The target was a toxin from Dermacoccus, or possibly one domain of it.

Target sequence: MDDAVTLHPSAFKHGLSAEDVTQAWMTGFARQARLEDDQPERYLRIGVDTKGRPVEVVALVFDQKRTLIIHAMPVRKATLDLLEGRKR

Starting nanobody, numbered sequentially along the chain: QVQLVESGGGSVQAGGSLRLSCAASGVTLSDYLMGWFRQAPGKQREFVAAITDGDGITYYADSVKGRFTITRDNAKNTMYLQMDSLKPEDTAVYYCNAMDLGDPFRIRNYWGQGTQVTVSS

A model of the two together, with the target as the first chain:
Amino acid sequence: MDDAVTLHPSAFKHGLSAEDVTQAWMTGFARQARLEDDQPERYLRIGVDTKGRPVEVVALVFDQKRTLIIHAMPVRKATLDLLEGRKR
Amino acid sequence: QVQLVESGGGSVQAGGSLRLSCAASGVTLSDYLMGWFRQAPGKQREFVAAITDGDGITYYADSVKGRFTITRDNAKNTMYLQMDSLKPEDTAVYYCNAMDLGDPFRIRNYWGQGTQVTVSS
């Protein structure tokens, strides 16, 4: 379990619960990509919610450990394509 | 158009205090995730502190926690960094940063030009 994970209000914009969002972030560690090469660090992950549905999650990471989740919704094809384009 | 201007930098002896200001124009500062970053010569820019849009939740790098305080004055559209118990290793150019969280995939990340802080022994 990493250091504190908090959810920004924007993470709820698409109707997922805090539990669904947090689980998707935690289960998505193997399917992530860094977005932009700037600060603060920002990551896209694809994980699964409490019902097993794939969810895209974007978070800011401060000081390499504090995570602020800013976006979560059912995964979109464009997001899958973005992640697949960024692997390797 | 977002414009950020830092001020308040200068030279101080170790143990002293400085207050940095970041004045924003063209936008309402509280609509942005605001932050302070710093860069010492020969090092990469590193995170110092941040304050979230809306509710103003704060984050600090471990190296400054307990010594630095980030605040926001919405009436003046200005963010501050109060730096107490300054150490020589705090010497750096300090940058104000604003991030628009409206589109998580299309970053709008704005930076000020920086203000020098020098802490001497």
């Amino acid at each position: 379990m990493d250091d504190a994970v908090t959810l920004h209000p924007s993470a709820f914009k698409h109707g997922l619960s805090a539990e669904d969002v947090t689980q998707a972030w935690m289960t998505g560690f193997a399917r992530q990509a860094r977005l932009e090469d700037d600060q603060p660090e920002r990551y896209l992950r694809i994980g699964v919610d409490t019902k097993g549905r794939p969810v895209e999650v974007v978070a800011l990471v401060f000081d390499q450990k504090r995570t602020l989740i800013i976006h979560a919704m059912p995964v979109r094809k464009a997001t899958l394509d973005l992640l697949e384009g960024r692997k390797r | 158009q977002v414009q950020l201007v830092e001020s308040g930098g200068g030279s101080v002896q170790a143990g002293g205090s400085l207050r940095l200001s970041c004045a924003a124009s063209g936008v309402t500062l509280s609509d942005y995730l605001m932050g302070w970053f710093r860069q010492a010569p020969g090092k990469q820019r590193e995170f110092v502190a941040a304050i979230t849009d809306g509710d103003g939740i704060t984050y600090y790098a471990d190296s400054v926690k307990g010594r630095f305080t980030i605040t926001r004055d919405n009436a003046k559209n200005t963010m501050y960094l109060q730096m107490d118990s300054l150490k020589p290793e705090d010497t750096a150019v300090y940058y104000c940063n604003a991030m628009d969280l409206g589109d998580p995939f299309r970053i709008r990340n704005y930076w000020g030009q920086g203000t020098q802080v020098t802490v001497s022994s």

All structures and binding changes described here were computed from predicted interfaces, and none was measured.

## Step 1: Positions 33 and 103

The first step was L33F + D103W. Leu33, in the binder's CDR1, only grazed the target's Leu60 and Phe62, while Asp103, in CDR3, had no consistent partner. The variant greatly underperformed the starting design in silico and yielded no reliable complex. Added bulk may have been the problem, but neither swap could be singled out.

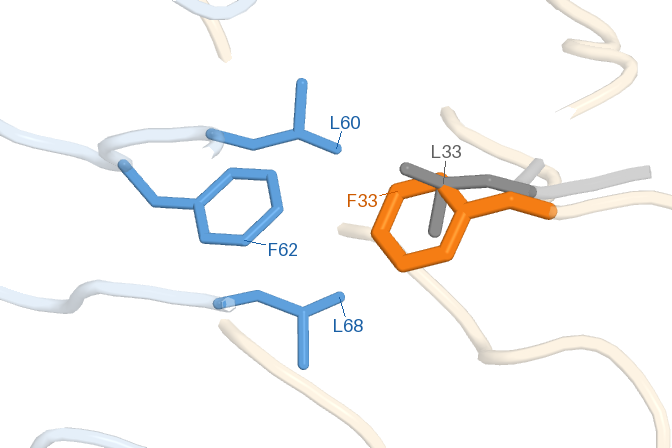
L33F near the target's Leu60, Phe62 and Leu68, with the old side chain in gray, the new one in orange and target residues in blue. Here and below, any dashes link polar atoms that lie close in one sampled model; the text counts only contacts that most of the models share.

## Step 2: Positions 101 and 107

L101D + I107L altered CDR3, where Leu101 rested against the target's His8 and Ile70, and Ile107 against its Arg42. The predicted effect was strongly negative, and the binder could not be placed with confidence. Putting a charge beside nonpolar Ile70 seemed a likelier cause than exchanging isoleucine for its isomer.

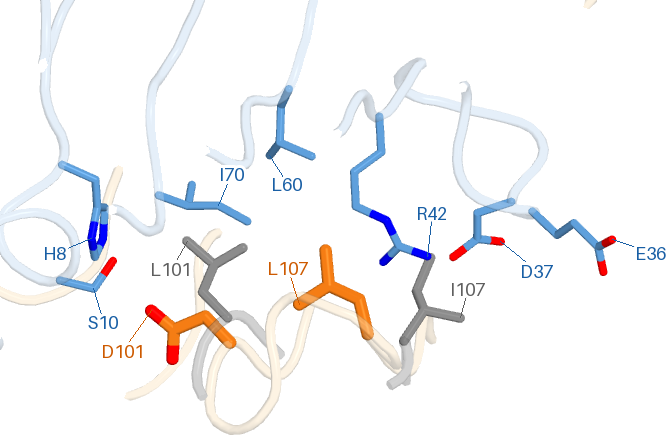
L101D + I107L with the target's His8, Arg42, Leu60 and Ile70.

## Step 3: Positions 103 and 105

D103G + F105T replaced the unpartnered Asp103 and the CDR3 residue Phe105, whose ring lay among the target's Leu35, Leu44, Val58, His71 and Thr79. This was a far poorer predicted binder, again without a dependable binding geometry. Threonine probably could not fill the ring's space, although glycine may also have loosened the loop.

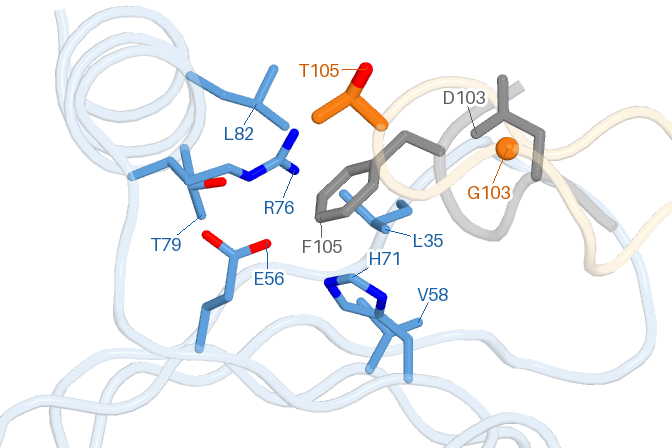
D103G + F105T with the target's Leu35, Val58, His71 and Thr79.

## Step 4: Position 59

Y59I changed a CDR2 tyrosine that made only glancing contact with the target's Thr6, Phe62, Arg66 and Leu68. It outperformed the starting design in silico and became the current lead. Ile59 settled against Arg66 and Leu68, and the binder's Leu33 also reached Leu68. Closer packing on this strand surface apparently outweighed the loss of the binder's contacts from Phe105 to Leu35 and from Asn109 to Asp38.

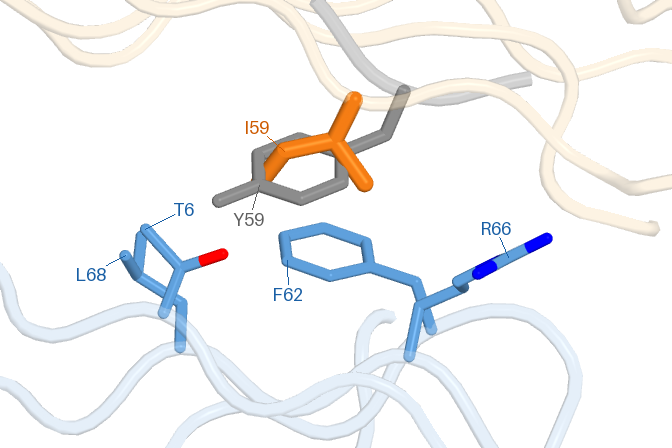
Y59I with the target's Thr6, Phe62, Arg66 and Leu68.

## Step 5: Position 33

L33Q replaced the binder leucine that now touched the target's Leu68. The variant was a much poorer predicted binder than the current lead. Gln33 merely brushed the target's His8, Leu60, Phe62 and Leu68, and the binder's Leu101 lost contact with His8. A polar amide was probably ill suited to these largely nonpolar surroundings.

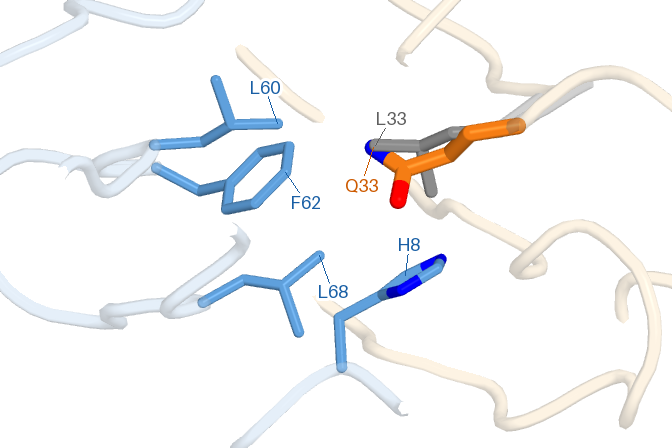
L33Q with the target's His8, Leu60, Phe62 and Leu68.

## Step 6: Positions 107 and 109

In I107L + N109H, the outgoing Ile107 lay against the target's Arg42, and Asn109, also in CDR3, skimmed its Gln39 and Pro40. The predicted effect was neutral, so neither swap was kept. Leu107 preserved the Arg42 contact, and His109 remained peripheral. This tolerance of leucine pointed to L101D as the more likely source of trouble in step 2.

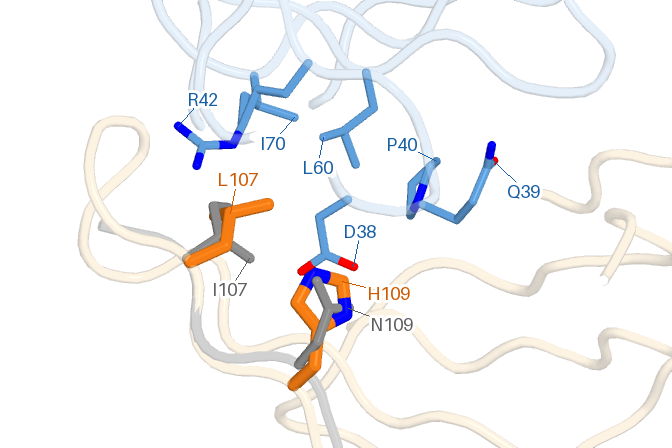
I107L + N109H with the target's Asp38, Gln39, Pro40 and Arg42.

## Step 7: Positions 59 and 105

I59Y + F105I restored the original tyrosine in place of Ile59, which contacted the target's Arg66 and Leu68, and replaced the ring seated among its Leu44, Val58, His71 and Thr79. In silico, the pair underperformed by a wide margin. Tyr59 hydrogen-bonded to the target's Thr6 and touched Leu68, but Ile105 made only a backbone hydrogen bond to Arg42. Hydrophobicity alone seemed insufficient at 105, though the reversion may have contributed.

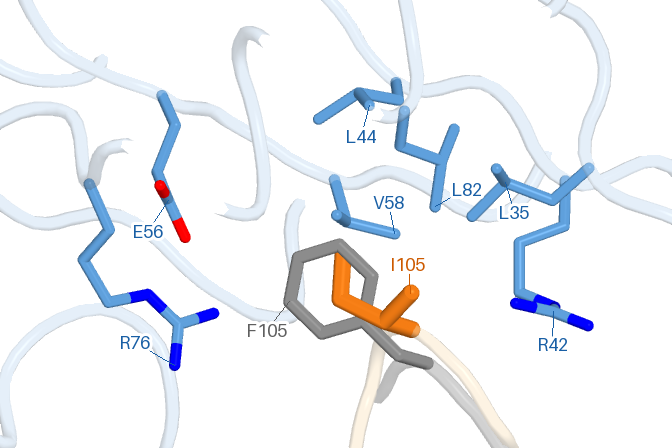
F105I with the target's Leu35, Arg42, Leu44 and Val58.

## Step 8: Positions 104 and 105

P104T + F105Y changed Phe105 together with its neighbor Pro104, which packed against the target's Val58, Ile70 and His71 and made a backbone hydrogen bond to Arg42. The result was a far poorer predicted binder. Thr104 lost Ile70 and the Arg42 bond. Tyr105 hydrogen-bonded to the target's Glu56 and Arg76 but gave up His71 and Thr79. The new polar contacts apparently did not repay these losses, which could not be assigned to either swap alone.

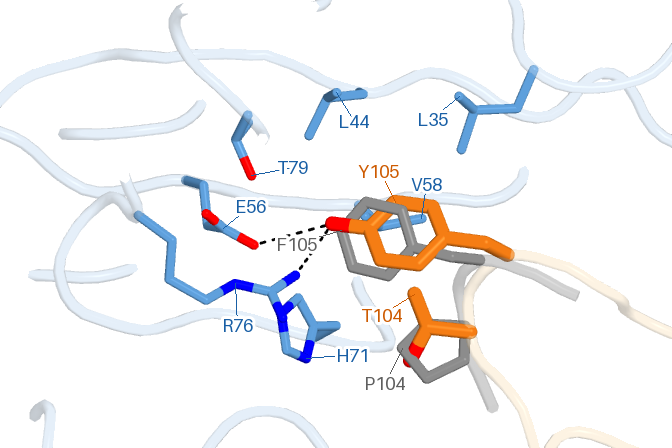
P104T + F105Y with the target's Leu44, Glu56, Val58, His71 and Arg76.

## Step 9: Position 105

F105T by itself removed the binder's ring from the target's Leu44, Val58, His71 and Thr79. Its predicted effect was large and negative. Thr105 only grazed the target's Glu36 and Arg76, and the binder's Pro104 lost its backbone bond to Arg42. The phenylalanine therefore appeared both to fill a hydrophobic pocket and to hold the adjacent backbone in place.

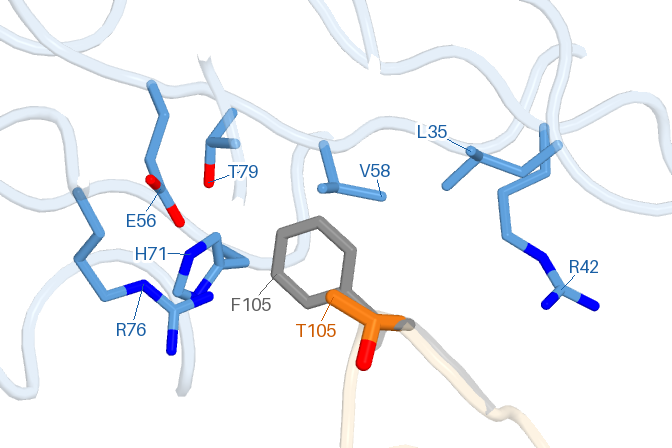
F105T with the target's Leu35, Arg42, Val58, His71 and Arg76.

## Step 10: Positions 104 and 107

P104Q + I107Y replaced the proline lying on the target's Val58, Ile70 and His71, and the isoleucine beside its Arg42. The variant heavily underperformed the current lead in silico. Gln104 kept the backbone bond to Arg42 but lost Ile70, while Tyr107 reached the target's Glu36 as well as Arg42. The binder's Phe105 also slipped off His71, suggesting that one or both swaps disturbed the seating of the loop.

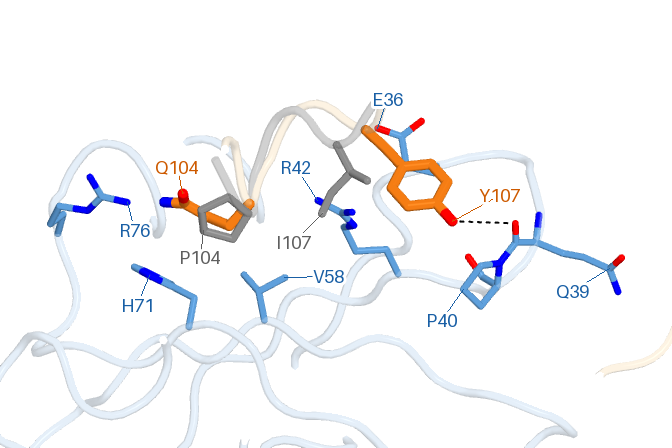
P104Q + I107Y with the target's Glu36, Arg42, Val58 and His71.

## Step 11: Positions 53 and 99

D53M + M99K exchanged Asp53 in CDR2, which hydrogen-bonded to the target's His8, and Met99 in CDR3, which touched its Pro40. This was a better predicted binder and became the current lead, with Ile59 retained. Met53 found no lasting partner, and Lys99 still lay on Pro40. Elsewhere, the binder's Leu33 moved from Leu68 to Phe62, its Asp55 met Pro9 and its Ile57 met Thr6. The contacts did not clearly explain the gain, although a more positive binder might suit the target's acidic stretch from Glu36 to Asp38.

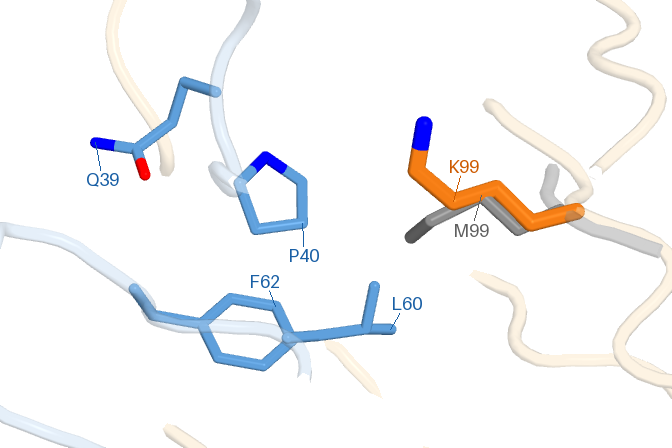
M99K with the target's Gln39, Pro40, Leu60 and Phe62.

## Step 12: Positions 55 and 59

D55H + I59E acted on CDR2, where Asp55 touched the target's Pro9 and Ile59 now lay against its Phe62 and Arg66. The predicted effect was sharply negative. His55 kept Pro9, and Glu59 kept Phe62 while forming a salt bridge with Arg66, but the binder's Ile57 lost Leu68. The cost of placing a carboxylate on a partly nonpolar surface may have exceeded the value of the ion pair, though the histidine could share responsibility.

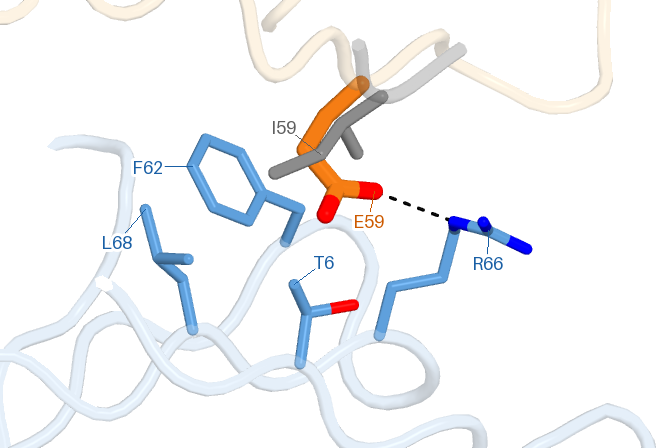
I59E with the target's Thr6, Phe62, Arg66 and Leu68.

## Step 13: Positions 52 and 105

T52S + F105P shortened Thr52 in CDR2, next to the target's His8, and removed the ring from its Leu35, Leu44, Val58 and His71. A much poorer predicted binder resulted. Ser52 hydrogen-bonded to His8, and Pro105 made a backbone bond to the target's Arg42 while Pro104 lost its own. As with threonine and isoleucine, the pocket contacts vanished, which was the likely cause.

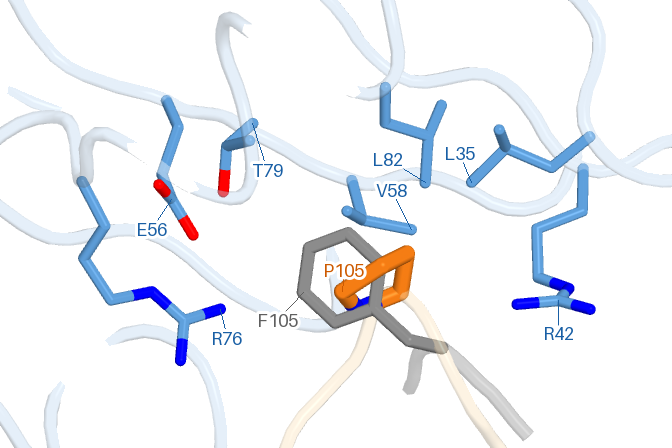
F105P with the target's Leu35, Arg42, Val58 and Thr79.

## Step 14: Positions 57 and 59

I57L + I59F replaced two CDR2 isoleucines, the first touching the target's Thr6 and Leu68 and the second its Phe62 and Arg66. The variant matched the current lead in silico and was not carried forward. Leu57 kept Thr6 but lost Leu68, which Phe59 picked up alongside Phe62 and Arg66. The pair seemed simply to cover the same surface in a different way.

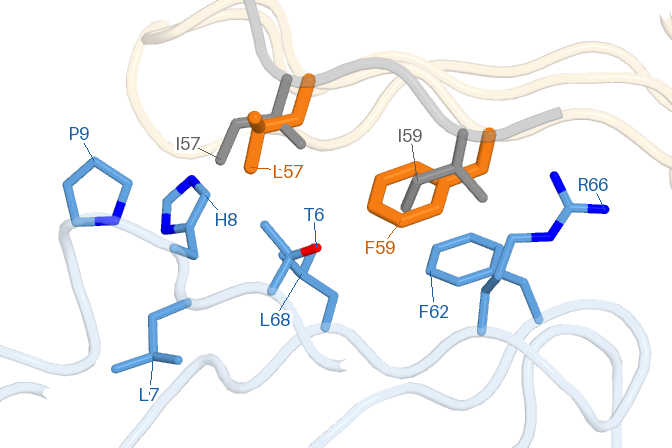
I57L + I59F with the target's Thr6, Phe62, Arg66 and Leu68.

## Step 15: Positions 53 and 105

M53S + F105T changed the binder's Met53, which had no regular target contact, and Phe105, in its pocket at the target's Leu35, Leu44, Val58 and His71. The predicted effect was severely negative, and no trustworthy complex emerged. Given step 9, the threonine was probably enough to account for this, so little was learned about serine at 53.

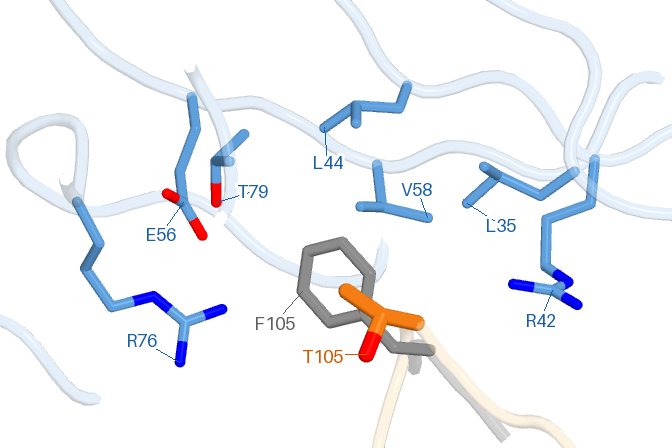
F105T with the target's Leu35, Arg42, Leu44 and Val58.

## Step 16: Position 104

P104R replaced only the binder proline that contacted the target's Arg42, Val58, Ile70 and His71. It underperformed substantially in silico. Arg104 formed a salt bridge with the target's Glu56, but approached the like-charged Arg76 and lost both Ile70 and the Arg42 bond. The binder's Phe105 also left Leu44 and Val58. Every replacement at 104 had lost Ile70, suggesting that proline's compact, rigid ring fitted this surface and helped position its neighbor.

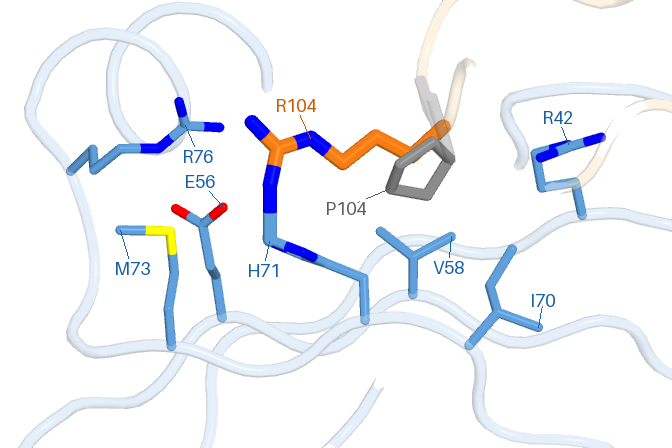
P104R with the target's Arg42, Glu56, Val58, Ile70, His71 and Arg76.

## Step 17: Positions 59 and 101

I59Y + L101F put aromatic rings in place of the binder's Ile59, against the target's Phe62 and Arg66, and Leu101, against its His8 and Ile70. The variant outperformed the current lead in silico and replaced it. Tyr59 kept the same partners, while Phe101 extended its reach to the target's Leu60. The binder's Asp31 and Thr58 gained backbone hydrogen bonds to His8 and Arg66, respectively, and its Thr52 shifted from His8 to Leu68. Since isoleucine had been favored over tyrosine in step 4, fuller hydrophobic coverage by Phe101 was the likelier source of the gain, but it was not tested alone.

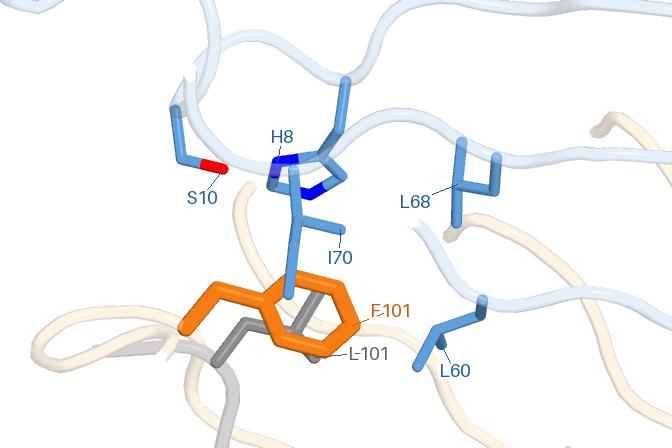
L101F with the target's His8, Leu60, Leu68 and Ile70.

## The final design and the target's preferences

The best design overall came from step 17 and was a far better predicted binder than the start, with a confidently modelled interface. It carried D53M + M99K + L101F, position 59 having returned to tyrosine.

Final sequence: QVQLVESGGGSVQAGGSLRLSCAASGVTLSDYLMGWFRQAPGKQREFVAAITMGDGITYYADSVKGRFTITRDNAKNTMYLQMDSLKPEDTAVYYCNAKDFGDPFRIRNYWGQGTQVTVSS

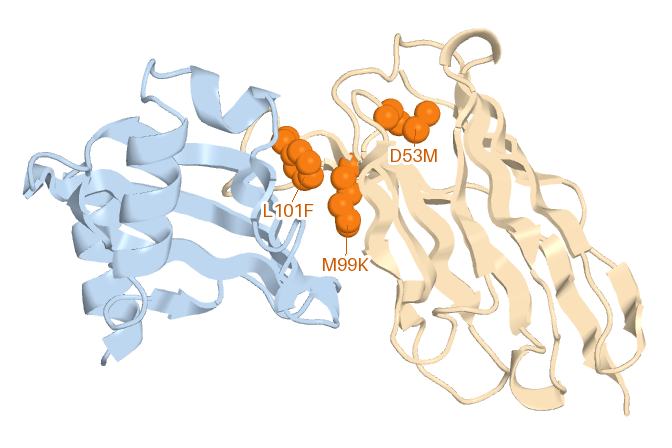
The final complex, with the target in pale blue, the binder in pale orange and the side chains that differ from the start as orange spheres.

The predictions favored a binder that covered the target's nonpolar strand surface with CDR3. Phe105 filled the pocket formed by the target's Leu35, Leu44, Val58 and His71, and no variant replacing it held up. Pro104 lay on Val58, Ile70 and His71, with its backbone bonded to Arg42. Position 101 appeared to suit a large hydrophobic side chain spanning the target's His8, Leu60 and Ile70, while 107 accepted isoleucine or leucine against Arg42.

Outside CDR3, leucine was preferred at the binder's position 33, and 59 accommodated isoleucine or an aromatic ring against the target's Phe62 and Arg66. The framework's Phe37 and Phe47, never varied, added packing around the target's Gln39. Met53 and Lys99 were favored as a pair, for reasons that remained uncertain.

The predictions argued against changing the binder's Pro104 or Phe105, against glutamine at 33 and, less directly, against acidic residues at 59 or 101. New salt bridges and hydrogen bonds did not compensate when nonpolar packing was lost.